Q: The target is an IPT/TIG domain-containing protein from Streptomycetaceae.

Target sequence: MVNVTVTTPGGISNPLSYIYVAAPIVIGVSPQFGPDTGGNSVTITGSNLALASAVNFGPNPATGLTVISDNQLTATAPPGTGTVVVTVTTPGGTSTLGPGNPYYTYLGAPVINTLIPDNGSSLGGDSVTINGANLTYTDSVTFGGTPASFSVLSDTLAVATSPAHAAGTVNVQLHTPAGNSNTLPFTYDPA

Starting binder: SDRKEVVFIFPNGIDIRVKFKDGEVSDIEVAKDGVPADDLLDPNDPNVQEFYKRMVDMAKEHLRQ

A: All structures and outcomes here are computed predictions, with nothing measured in a lab.

Q: What do E5Y and I9W do to the starting binder?

A: Both sit in its first strand. E5 pairs backbones with target P15 and S17 and touches L16; I9 pairs with target I19 and V21 and touches Y18 and Y20. Predicted binding is weaker, with no reliable pose. Bulky rings may crowd the paired strands, and the start remains the parent.

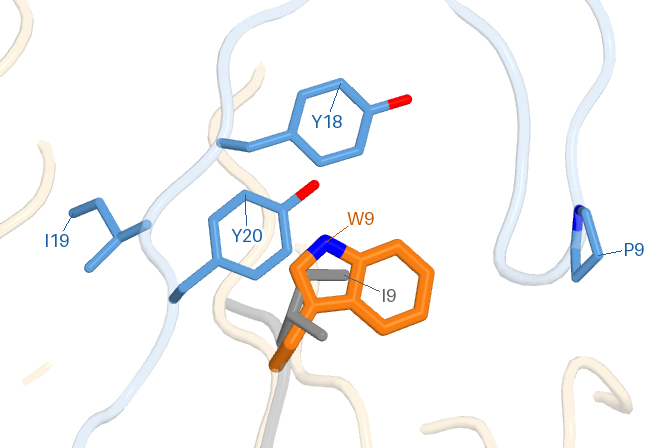
I9W overlaid on the parent's pose, with the old side chain gray, the new one orange, and target P9, Y18, I19 and Y20 blue. Each close-up shows one of several predicted models, with close polar atoms joined by dashes; a bond that most other predictions lack is treated as absent in the text.

Q: And E5K with M58Y?

A: Besides E5, this changes the binder's helix, where M58 rests against target I19, A50 and L51. The pair is computed to be unfavorable. The mutant's placement is uncertain, so either charge reversal or added bulk could be responsible.

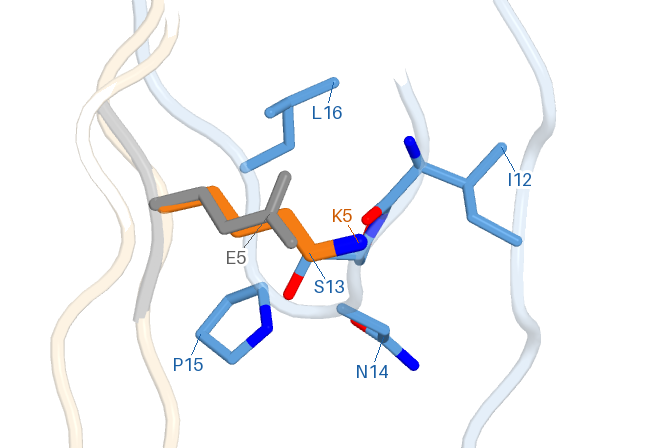
E5K overlaid on the parent's pose, near target N14, P15 and L16.

Q: What about R54L and H62N, both in the helix?

A: R54 hydrogen-bonds to the backbone of target A50 and A52 and touches L51, while H62 meets target I19. This mutant is expected to be a weaker binder. No dependable pose emerges, but leucine's side chain cannot supply arginine's hydrogen bonds, which may contribute.

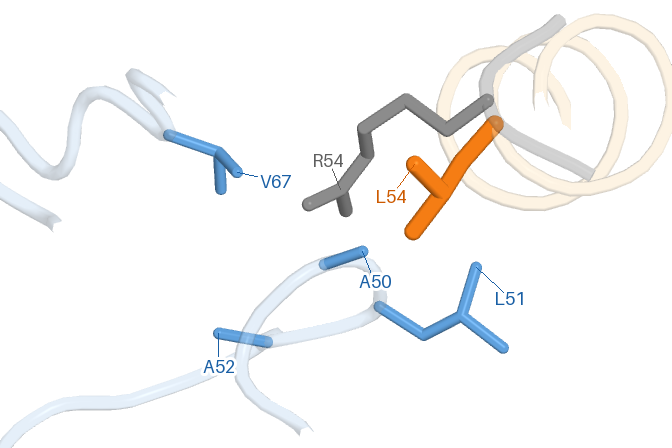
R54L overlaid on the parent's pose, near target A50, L51, A52 and V67.

Q: Suppose I9V accompanies R54N?

A: I9 lies against target Y18 and Y20, and R54 reaches the target's A50 loop. The substitutions are predicted to diminish binding. The arrangement is unresolved, though both shorter side chains might fall short of their partners.

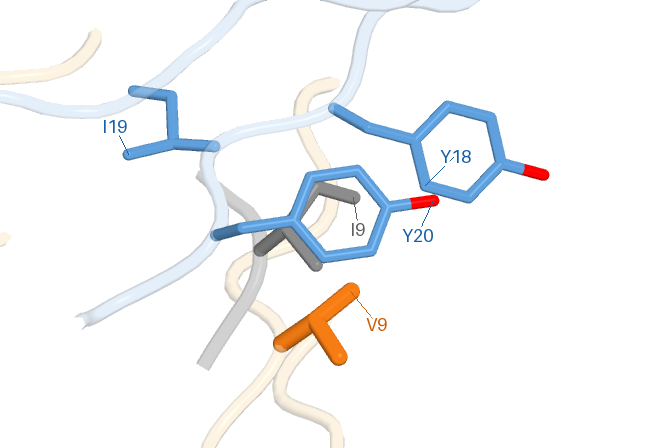
I9V beside target Y18, I19 and Y20.

Q: How do F8R and R17Q fare?

A: F8 covers target I19 and V21; R17, in the binder's second strand, only grazes target L16. Together they are predicted to be damaging, and the binder finds no convincing position. A charge beside those hydrophobic residues is a plausible cost.

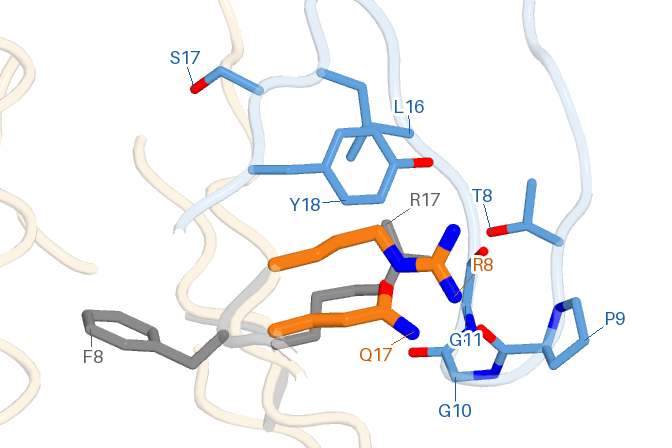
F8R and R17Q overlaid on the parent's pose, near target L16, S17 and Y18.

Q: What happens with F10M and R54Y?

A: F10 nestles among target V21, L51 and P91, and R54 bonds to the backbone on either side of that leucine. Predicted binding is weaker. Without a trustworthy pose, poorer packing and lost hydrogen bonds are only possibilities.

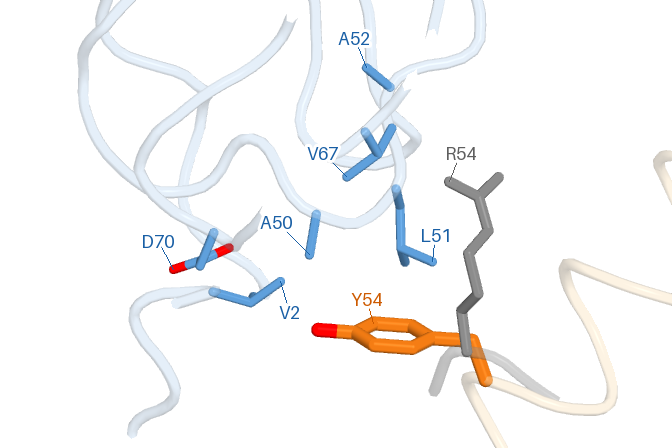
R54Y near target A50, L51, A52 and V67.

Q: And two tyrosines, V7Y and R17Y?

A: V7 pairs with the backbone of target S17 and I19 and touches Y18, whereas R17 skims target L16. The combination is computed to be unfavorable. Its geometry is uncertain; the rings may fit poorly beside the target's strand.

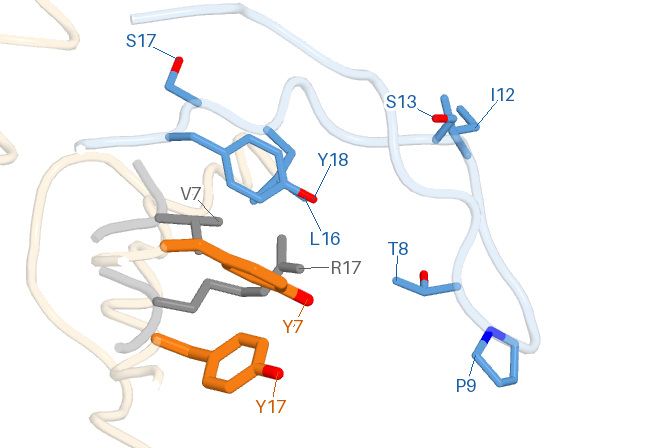
V7Y and R17Y near target L16, S17 and Y18.

Q: What of R17W with R54W?

A: R17 has just that faint contact, while R54 bonds to target A50 and A52. A weaker binder is expected, with no settled pose. Rigid tryptophan probably cannot reproduce the reach of arginine to those backbone atoms.

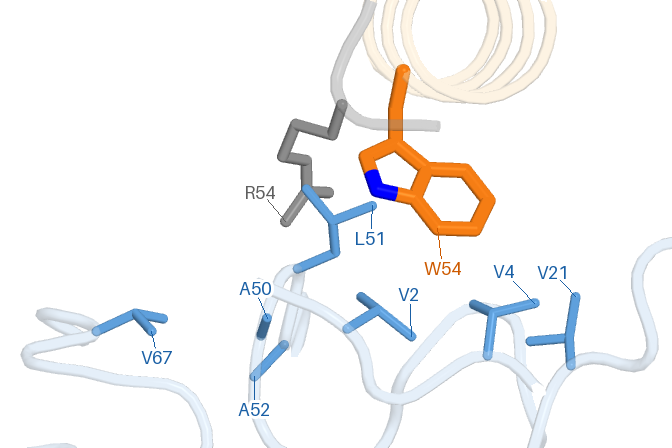
R54W near target A50, L51, A52 and V67.

Q: How about F51E and H62M?

A: From the helix, binder F51 touches target L51, and H62 touches target I19. The pair is predicted to diminish binding. Placement is again unreliable, but burying glutamate against leucine would likely be costly.

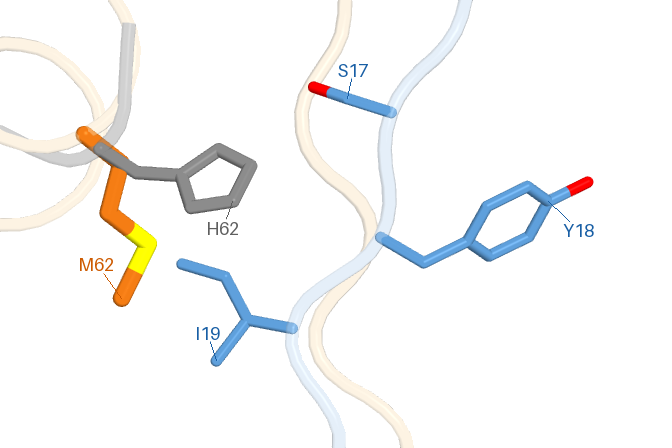
H62M overlaid on the parent's pose, near target S17, Y18 and I19.

Q: What do V7K and A31R do?

A: V7 leans on target Y18, while A31, in the third strand, has no consistent partner. They are predicted to be damaging, so the start is still the parent. No clear pose explains this, though lysine may support strand pairing less well than valine.

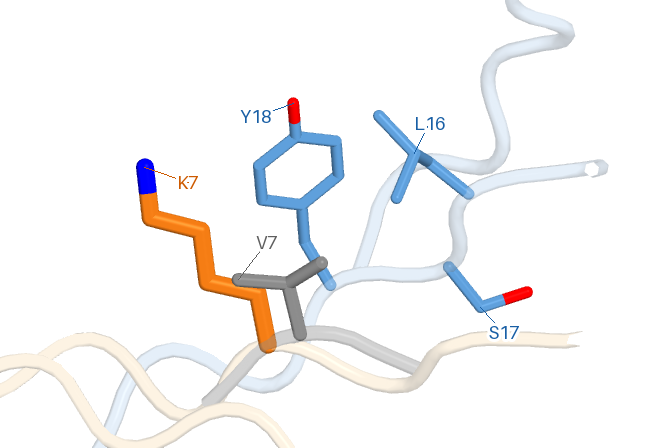
V7K beside target L16, S17 and Y18.

Q: And G34F with F51V?

A: G34 is a loop residue without a regular target contact, and F51 meets target L51. Predicted binding is far stronger, and this mutant becomes the parent. The pose shifts: F34 reaches target M1, and V51 touches target L51, S53 and P91. Binder F10 gains target G92, which binder P11 leaves for A22 and A23. R54 loses its contact with target L51 and its bond to A52. A smaller residue at 51 may let the helix settle better, but neither substitution is tested alone.

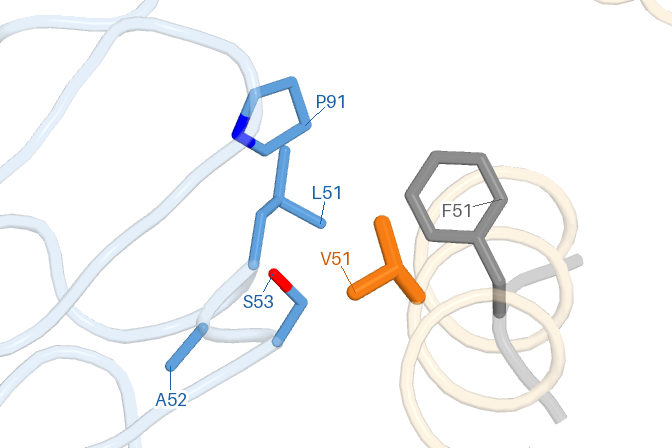
F51V among target L51, A52, S53 and P91.

Q: On this parent, what about R3E and M58I?

A: R3, in a loop, brushes target S13, and M58 rests on target L51. Predicted binding is about the same, so the parent stays. E3 grazes target P15, I58 lightly meets target I19 and L51, and R54 regains its bond to target A52. Position 58 seems able to accept another aliphatic residue.

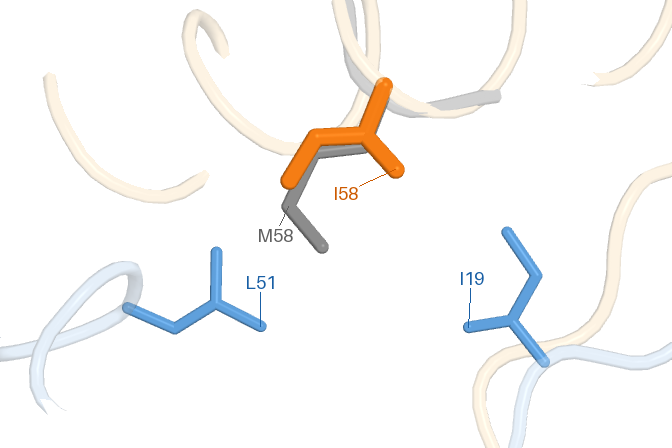
M58I near target I19 and L51.

Q: And F34Y with M58L?

A: F34 touches target M1, and M58 target L51. The pair is predicted to be tolerated, without a gain, and is not kept. Y34 has no lasting contact, L58 skims target I19 and L51, and R54 again bonds to target A52. This suggests the M1 contact is dispensable.

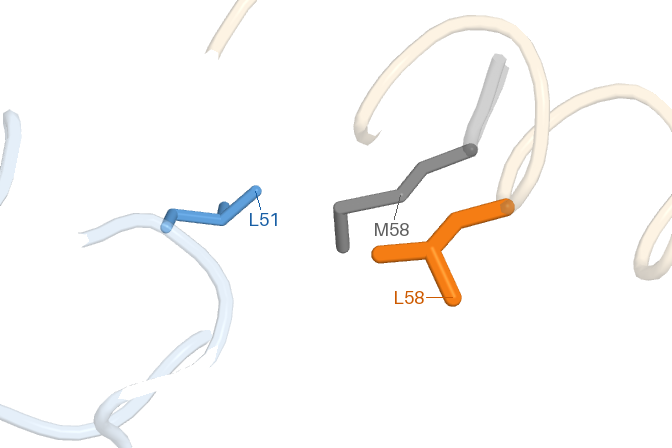
M58L beside target L51.

Q: What follows from F10W and I16P?

A: F10 fits among target V21, L51, P91 and G92, and I16, in the second strand, touches target P91. Predicted binding is far weaker. W10 keeps only V21 and P91, and P16 loses contact. Binder P11 slips from target A22 and A23 back to G92, and binder N12 loses its bond to target P91. R54 gains a bond to target A52 and M58 reaches target I19, apparently without compensating. Tryptophan may be too large, proline may distort the strand, or both.

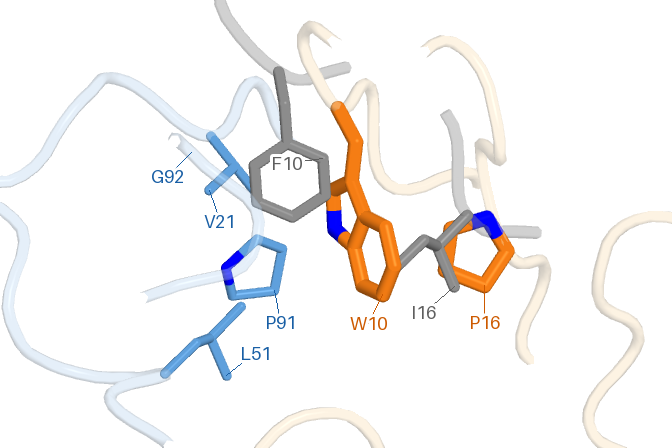
F10W and I16P near target V21, L51, P91 and G92.

Q: How do K4N and V51M compare with the parent?

A: Loop residue K4 only brushes target N14, while V51 contacts target L51, S53 and P91. The pair is predicted to boost binding, giving a new parent. N4 has no steady partner, and M51 retains L51 and P91. Binder V6, F8 and I14 gain target S17, L51 and P91, respectively, while E5 loses its backbone bond to target S17 and binder L41 leaves P91. Flexible methionine may fit this hydrophobic patch better, though K4N could contribute.

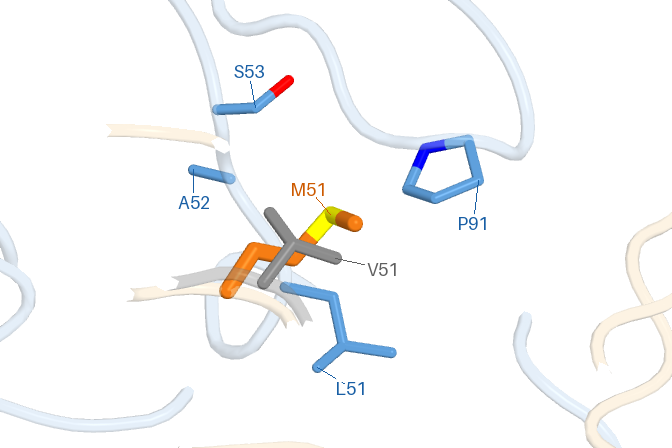
V51M among target L51, A52, S53 and P91.

Q: What about R3E with F8N?

A: R3 now hydrogen-bonds to target S17, and F8 covers target I19 and L51. The mutant is expected to be a much weaker binder and is not kept. It has no credible pose. Losing the ring is a likely cause, as R3E is tolerated in an earlier mutant, but here R3 also has a bond to lose.

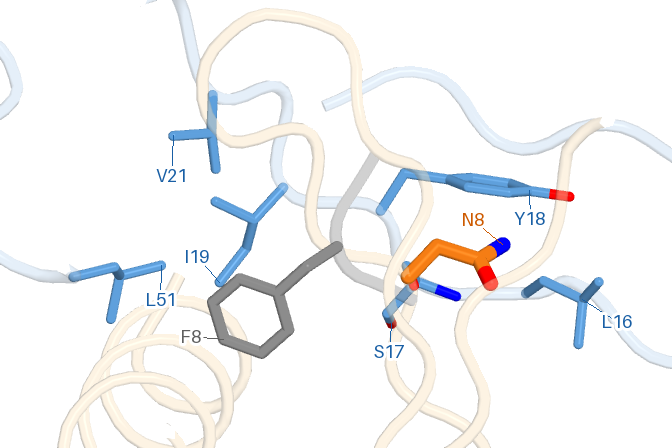
F8N overlaid on the parent's pose, near target I19, V21 and L51.

Q: Which design is best overall?

A: The one carrying K4N, G34F and F51M. Its interface is confidently modelled, and predicted binding is far stronger than at the start.

Its sequence: SDRNEVVFIFPNGIDIRVKFKDGEVSDIEVAKDFVPADDLLDPNDPNVQEMYKRMVDMAKEHLRQ

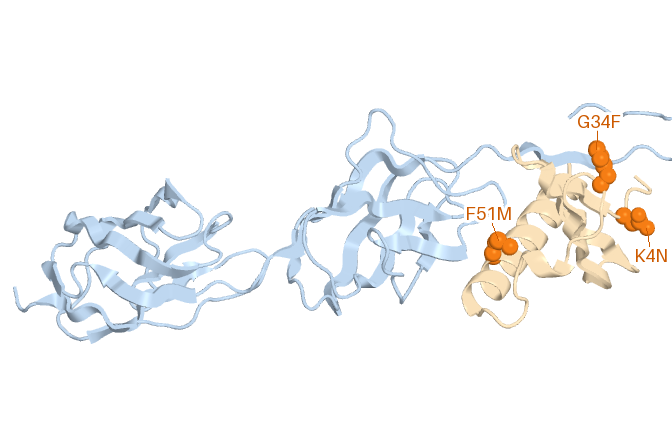
The whole final complex, with the target pale blue, the binder pale orange and side chains differing from the start as orange spheres.

Q: What does this target want from a binder?

A: The predictions favor a strand whose V7 and I9 pair with the backbone of target S17, I19 and V21, with their branched side chains against target Y18 and Y20. They favor phenylalanines at binder 8 and 10 to cover target I19, V21, L51 and P91, and isoleucine at 16 beside that proline. In the helix, they favor a nonaromatic hydrophobic residue at 51, methionine in the best design, and arginine at 54 to reach the backbone of target A50 and A52. Binder 58 accepts methionine, leucine or isoleucine.

Because the substitutions come in pairs, individual preferences remain inferences. Still, the predictions argue against larger rings along the pairing strand, proline in the second strand, and charged or polar side chains at binder 8 and 51.